Side-chain preferences of a minibinder against a Streptomyces Mrr domain protein

A largely helical surface that mixes exposed nonpolar side chains with acidic, basic and small polar ones poses a chemical problem: a binder has to cover the greasy parts without leaving polar groups cut off from both water and a partner. The site examined here was such a surface, on a restriction endonuclease type IV Mrr domain-containing protein from Streptomyces, and the binder was a helical miniprotein of 82 residues. All structures and mutation effects came from computation, and none was measured in the laboratory.

The target sequence, possibly a single domain of the protein: MTIRTSRDAVAAAASYLRWLGFRDVVQPEDRPASGVDLRAPGLVAQVDPSTRPTGLRAVECLWLNGLSASGVSVFFSLAGYTPEARSRAAEIGLPLFVLDLTGTPQPVNNAADDLTAGGA

The starting binder sequence: SDRLRARRELHALPPADQRKARVHMAEALDEWLADLARSDGAVEAAGGDEGEQRRRYRRIYKRALAGLFRRLAAIFRHFRNQ

Computed backbone of the complex, before any changes:
């Protein structure tokens, strides 16, 4: 698959989460203000398809959504992450992925490596 | 940190209270995001150079985040004292 739209990016992330063993992965019917693009039992995920690195604020907001929903928070980005976002994600154990041009998520921190190794 | 403390305090509640607390947390988060969006708009409308705007955004965010954690602590305290 080639990432050409934000919908393509969300679909790639959803496929990857299903491959890891998350069941019932869905895109919320409405786009909530929180920015959550994908939900599953015990999981919230956001997909940033923009050309700018994902910043600190987005990582913190996603983590808070995961806490309120009693789930893990997982982030996928096309353009990568700012140093501040990577540092905060490491502090709170939030998995960070970068989508390559084929739509394959690549882990970019220890939490993402752990998720890939252990699955859902 | 505030994030790990909030998680610890939530998980220390009985399961039924955790479910109730999460409803209040979701409401607090929605309100917080709406307030933050309004503050971002005000910074944008006020203008200034990019560096000045970036410093204002960071300051507003830091204050807003501290406020959110105080609100979460109050939620958890309410259920702990029941």
């Amino acid at each position: 698959m080639t990432i050409r739209t934000s919908r393509d990016a969300v679909a790639a992330a959803a496929s990857y989460l299903r491959w890891l063993g998350f069941r019932d992965v869905v895109q919320p019917e409405d786009r909530p203000a929180s920015g959550v693009d994908l939900r599953a039992p015990g999981l919230v995920a956001q997909v940033d398809p923009s050309t700018r690195p994902t910043g600190l604020r987005a990582v913190e907001c996603l983590w808070l959504n995961g806490l309120s929903a009693s789930g893990v928070s997982v982030f996928f980005s096309l353009a990568g992450y700012t140093p501040e976002a990577r540092s905060r994600a490491a502090e709170i154990g939030l998995p960070l992925f970068v989508l390559d041009l084929t739509g394959t998520p690549q882990p970019v921190n220890n939490a993402a490596d752990d998720l890939t190794a252990g699955g859902a | 940190s505030d994030r790990l403390r909030a998680r610890r305090e939530l998980h220390a509640l009985p399961p039924a209270d955790q479910r109730k607390a999460r409803v209040h947390m979701a409401e607090a988060l929605d309100e917080w995001l709406a307030d933050l969006a309004r503050s971002d708009g005000a910074v944008e409308a006020a203008g200034g150079d990019e560096g000045e705007q970036r410093r204002r955004y960071r300051r507003i965010y830091k204050r807003a985040l501290a406020g959110l954690f105080r609100r979460l602590a109050a939620i958890f305290r309410h259920f702990r004292n029941q």

Each candidate was made from the incumbent, meaning the best design up to that point, and was compared with it. Mutations always refer to the binder.

The first candidate carried Leu29Phe in helix 2, where the leucine lay against target Leu64 and Asn65. Predicted affinity was lower. The variant could not be placed reliably on the target, so its contacts were unknown, but a rigid ring may have fitted this spot less well than a branched aliphatic chain.

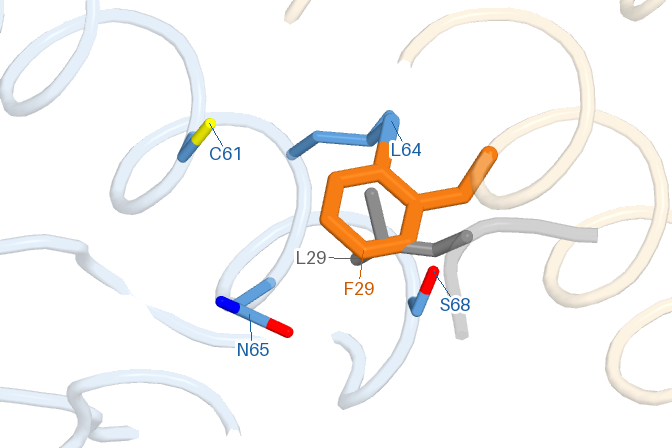
Leu29Phe, with the old side chain in gray, the new one in orange, and target Cys61, Leu64, Asn65 and Ser68 in blue. The close-ups each come from a single predicted structure, whose polar contacts are dashed; the description keeps to bonds found in a majority of the models.

Asp40Gln changed a residue farther along helix 2 that formed a salt bridge with target Arg57. The modelled interaction got weaker, and no trustworthy binding geometry emerged. Glutamine can form hydrogen bonds but has no charge, so loss of the ion pair was the likely cost.

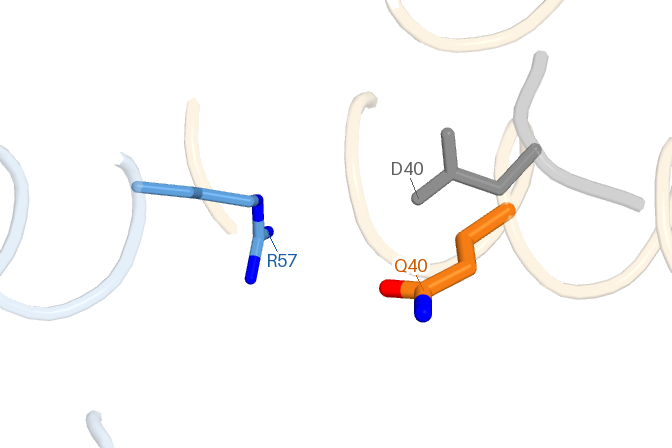
Asp40Gln beside target Arg57.

In helix 1, Leu10Phe replaced a leucine that rested on target Leu67. The result was a predicted loss. The position of the new ring was uncertain; possibly it was too bulky for a place where leucine met leucine.

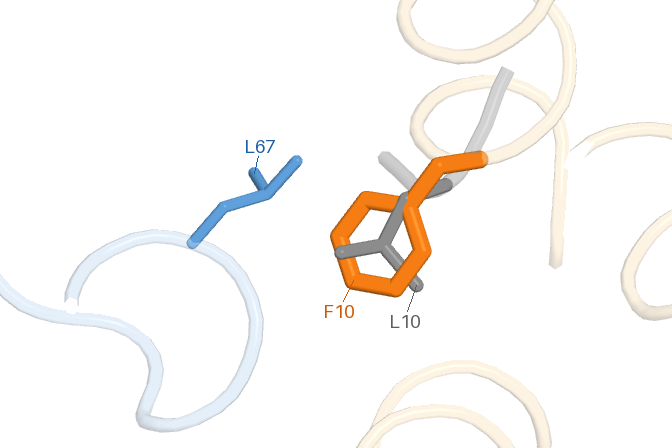
Leu10Phe laid onto the earlier design's pose, with target Leu67.

Leu36Glu altered a helix 2 residue that lay along target Arg57. It was computed to be unfavorable and gave no dependable model of the complex. An acid next to an arginine might seem attractive, but arginine also has a hydrocarbon stem, and covering that stem may have been the leucine's contribution.

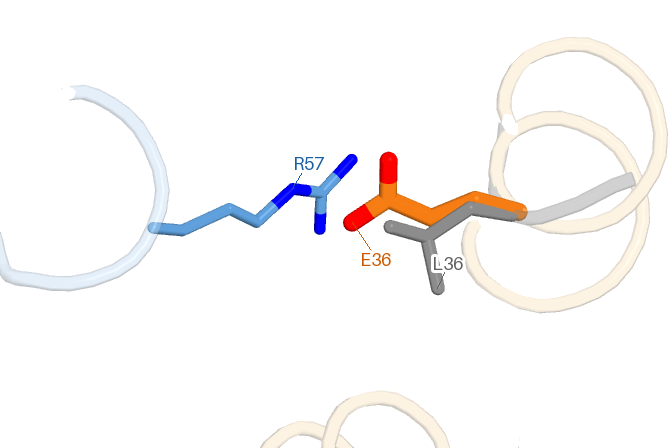
Leu36Glu superimposed on the earlier design's pose, near target Arg57.

The next candidate carried Arg22His in helix 2. The arginine touched target Ser68 and Ser70 and was hydrogen-bonded to the latter. Predicted affinity fell, and the binding arrangement was left unresolved. Histidine is shorter and mostly neutral, and it probably could not reproduce the arginine's reach to the serines.

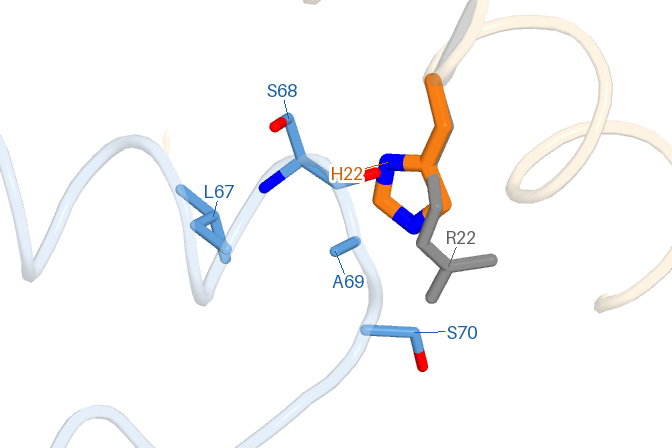
Arg22His laid onto the earlier design's pose, with target Leu67, Ser68, Ala69 and Ser70.

Leu36Trp put a large aromatic group in place of the leucine beside target Arg57. This mutation was expected to hurt. There was no reliable structure to explain why, although together with the glutamate result it suggested a preference for a nonpolar side chain of moderate size.

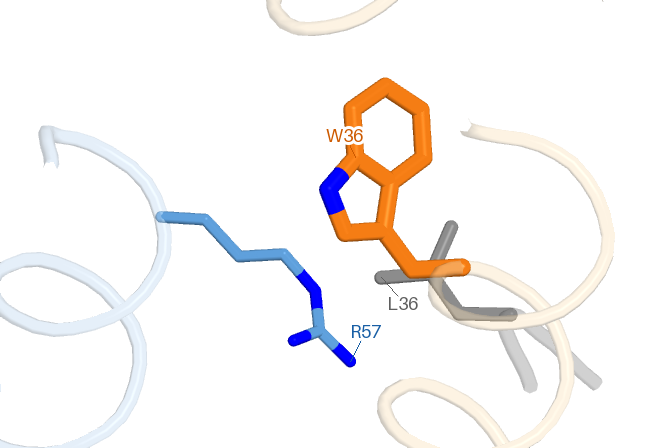
Leu36Trp next to target Arg57.

Trp32Tyr exchanged one aromatic residue for another in helix 2, where the tryptophan contacted target Cys61 and Leu64. The modelled interaction weakened, and the variant's placement was uncertain. One possibility was that the tyrosine hydroxyl found no partner in these nonpolar surroundings.

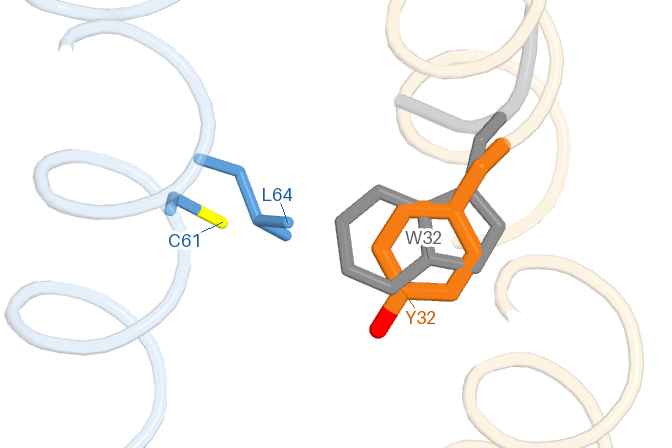
Trp32Tyr overlaid on the earlier design's pose, with target Cys61 and Leu64.

Leu72Phe changed a helix 3 leucine that had no consistent contact with the target. It brought a large predicted gain, and this candidate replaced the starting design as the incumbent. The phenylalanine reached target Leu64, while binder Met25 lost touch with target Ser68. The longer side chain probably bridged a gap and covered hydrophobic surface that leucine could not.

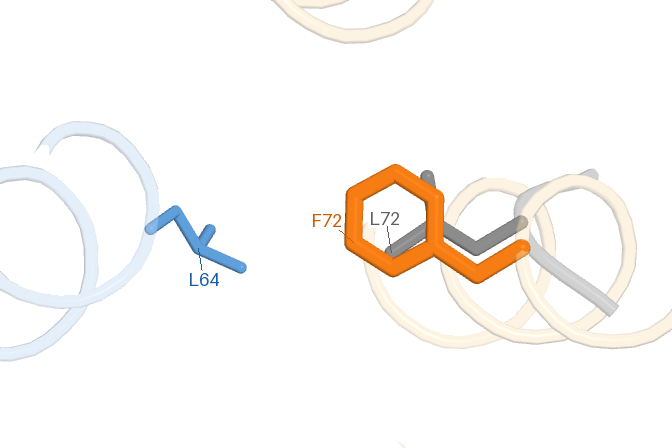
Leu72Phe with target Leu64.

On the incumbent containing Phe72, Ser1Thr altered the loop residue at the binder's amino terminus, which was hydrogen-bonded to target Glu91. Predicted affinity was lower. Threonine made the same hydrogen bond, so the contacts did not account for the difference.

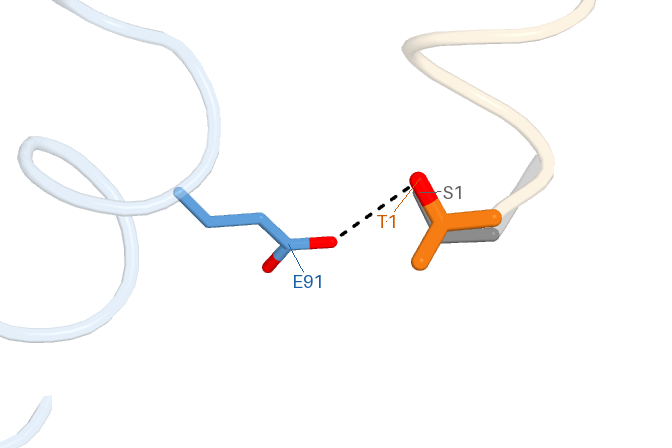
Ser1Thr beside target Glu91.

Arg3Asp reversed a charge in helix 1. The arginine formed a salt bridge with target Glu60 and lay against target Trp63, Arg88 and Ile92, close to the positive charge of Arg88. The mutation was computed to be strongly unfavorable. Aspartate kept those neighbors and paired with Arg88, but it brought a negative charge near Glu60. Hydrogen bonds also disappeared from binder Arg7 to the backbone of target Ile92, from binder Arg22 to the backbone of target Leu67, and from binder Tyr61 to target Glu60. The new salt bridge apparently could not repay the repulsion and the wider disturbance.

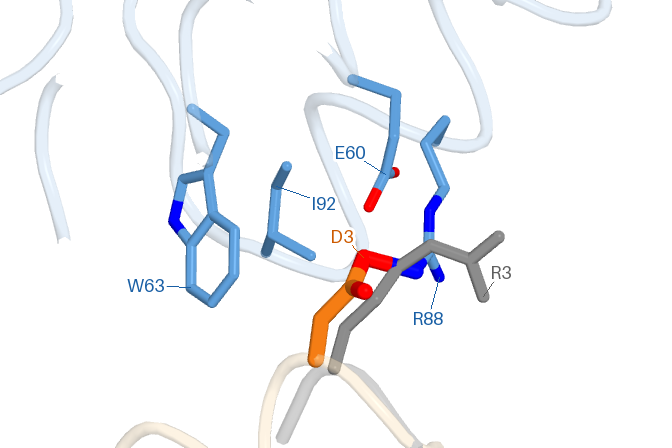
Arg3Asp among target Glu60, Trp63, Arg88 and Ile92.

Arg22Ala was made at the helix 2 arginine, which in this incumbent touched target Ser68 and Ser70 and donated a hydrogen bond to the backbone of target Leu67. The modelled interaction got much weaker, and the complex could not be predicted with confidence. As with histidine, the likely reason was the absence of a long hydrogen-bond donor.

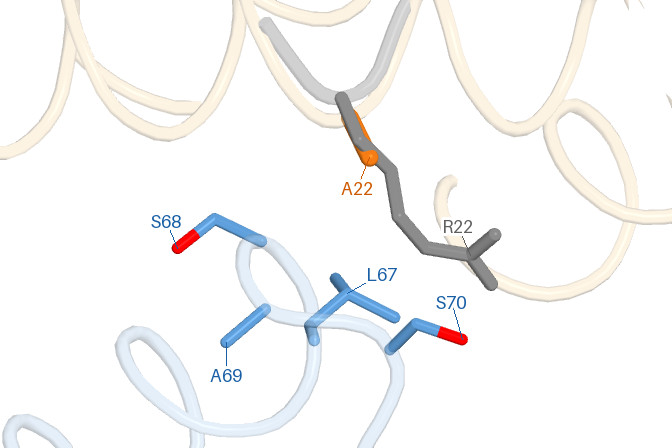
Arg22Ala laid onto the earlier design's pose, with target Leu67, Ser68, Ala69 and Ser70.

Tyr61Val replaced a helix 3 tyrosine that leaned on target Arg57 and Glu60 and was hydrogen-bonded to the glutamate. A large predicted loss followed, with no dependable geometry for the variant. Valine has neither the ring nor the hydroxyl, and its branching near the backbone suits helices poorly, so any of these differences could have contributed.

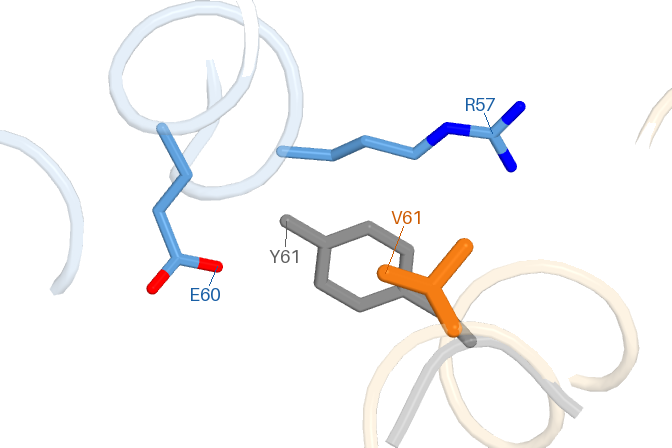
Tyr61Val superimposed on the earlier design's pose, with target Arg57 and Glu60.

Trp32Phe substituted a plain phenyl ring for the indole that contacted target Cys61 and Leu64. Predicted affinity was much higher, and the candidate became the incumbent, now carrying Phe32 and Phe72. The new ring only grazed Cys61 and Leu64, but binder Asp30 came against target Arg31 and formed a salt bridge with it. The benefit may therefore have been indirect, with a smaller ring that lacked tyrosine's hydroxyl letting helix 2 settle more comfortably.

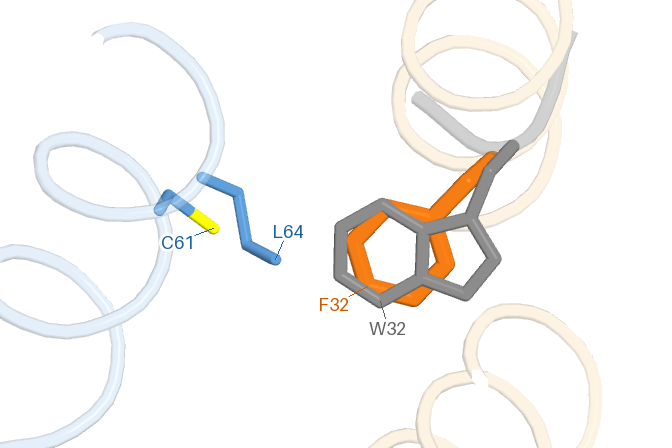
Trp32Phe with target Cys61 and Leu64.

Ala26Val enlarged a helix 2 residue that made only glancing contact with target Ser68. It was expected to hurt considerably. Valine made fuller contact with the serine, but binder Asp30 lost both its contact and its salt bridge with target Arg31. The added bulk plausibly acted as a wedge between the helix and the target.

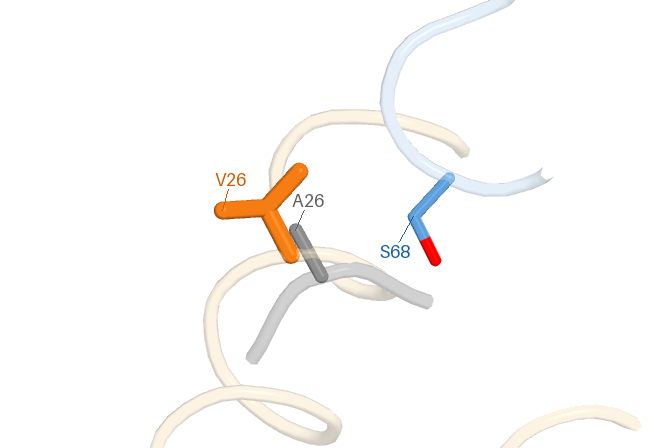
Ala26Val next to target Ser68.

Leu29Phe was then applied to the incumbent with Phe32 and Phe72, in which the leucine still met target Leu64 and Asn65. The modelled interaction got weaker, as it had on the starting design. This time the ring could be seen to keep the leucine's partners, while binder Asp30 parted from target Arg31 and binder Phe72 from target Leu64. This supported the inference that a larger residue here crowded the surrounding interface.

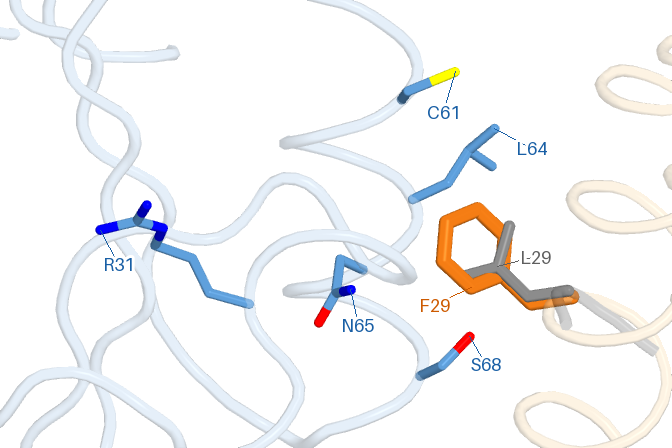
Leu29Phe with target Arg31, Cys61, Leu64, Asn65 and Ser68.

Arg3Phe replaced the helix 1 arginine that paired with target Glu60 and lay against target Trp63, Arg88 and Ile92. The mutation was computed to be favorable and was carried into the new incumbent. Phenylalanine touched all of those residues and target Leu64 as well. Binder Leu4 gained contact with target Glu91 and Ile92, binder Tyr61 shifted its packing from target Glu60 to target Cys61, and binder Leu68 and Phe72 lost contact with target Leu64. A neutral ring probably suited this partly hydrophobic pocket because either charge met a repelling neighbor there, Arg88 for arginine and Glu60 for aspartate.

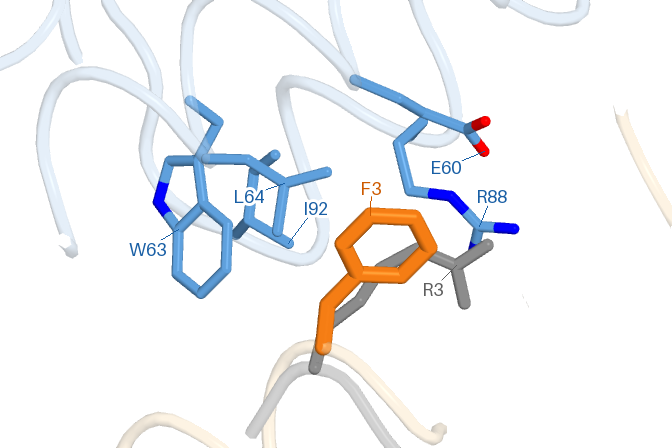
Arg3Phe among target Glu60, Trp63, Leu64, Arg88 and Ile92.

Phe32Arg introduced a charge at the helix 2 ring, which by then just brushed target Cys61. Predicted affinity was much lower. The arginine found no lasting partner on the target, and the binder shifted. Binder Leu4 moved from target Ile92 to target Arg88, while binder Arg7 and Leu10 came against target Ile92 and Trp63, respectively. Binder Ser1 lost its hydrogen bond to target Glu91, and binder Phe3 left target Leu64. Position 32 thus seemed to influence how the whole binder sat, despite making little direct contact.

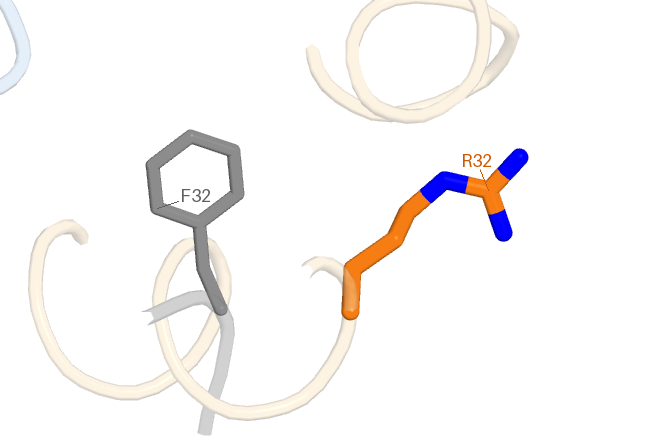
Phe32Arg with the old binder laid onto the new pose and no target residue close enough to be drawn.

Arg7Ala shortened a helix 1 residue that lay across target Trp63 and Leu67 and was hydrogen-bonded to the backbone of target Ile92. Predicted affinity was essentially unchanged, and the incumbent was retained. Alanine kept only the contact with Trp63. The arginine's other interactions may have been worth little more than the cost of immobilizing a long, well-hydrated side chain.

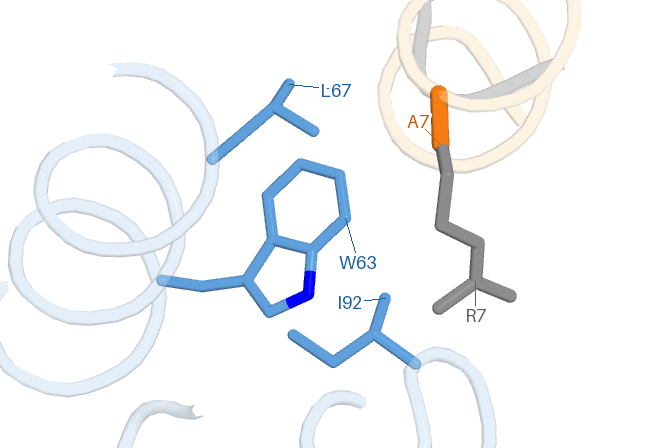
Arg7Ala with target Trp63, Leu67 and Ile92.

The best design overall combined Arg3Phe, Trp32Phe and Leu72Phe. Its predicted affinity was much higher than that of the starting design, and its interface was modelled with confidence.

The final binder sequence: SDFLRARRELHALPPADQRKARVHMAEALDEFLADLARSDGAVEAAGGDEGEQRRRYRRIYKRALAGLFRRFAAIFRHFRNQ

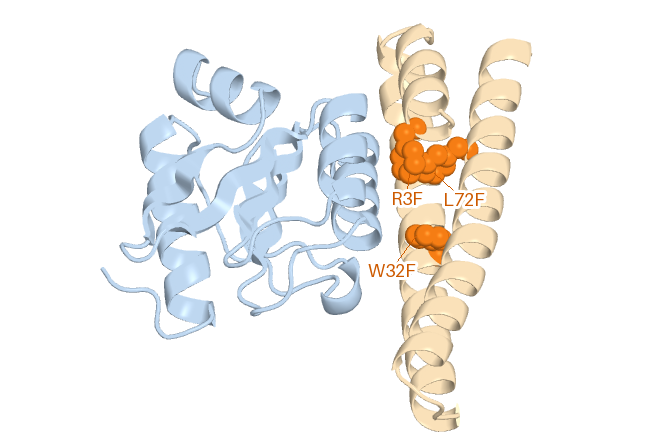
The whole final complex, with the target in pale blue, the binder in pale orange, and the side chains that differ from the start as orange spheres.

Taken together, the predictions favored a well-fitted nonpolar face over target Trp63, Leu64, Leu67 and Ile92. In the final model this was supplied by binder Phe3, Leu4, Leu10, Met25, Leu29 and Phe69, although Leu4, Met25 and Phe69 were never varied. On the binder, position 3 favored a neutral aromatic ring over either charge, and positions 10, 29 and 36 favored leucine over larger rings. Phenylalanine was also preferred at positions 32 and 72, even though neither was a main contact in the final complex.

Around that face, the predictions favored polar side chains with the charge or reach to meet particular partners: binder Asp40 for target Arg57, binder Tyr61 for target Glu60, and binder Arg22 for the stretch from target Leu67 to Ser70. The salt bridge from binder Asp30 to target Arg31 appeared with a large predicted gain and vanished in some losses, but it was not tested directly. Serine was preferred to threonine at binder position 1, whereas position 7 tolerated alanine. The changes to avoid in the binder, by these calculations, were extra bulk at positions 10, 26, 29 and 36, an acid at 3 or 36, tyrosine or arginine at 32, loss of the charge at 40, and shorter side chains at 22 or 61.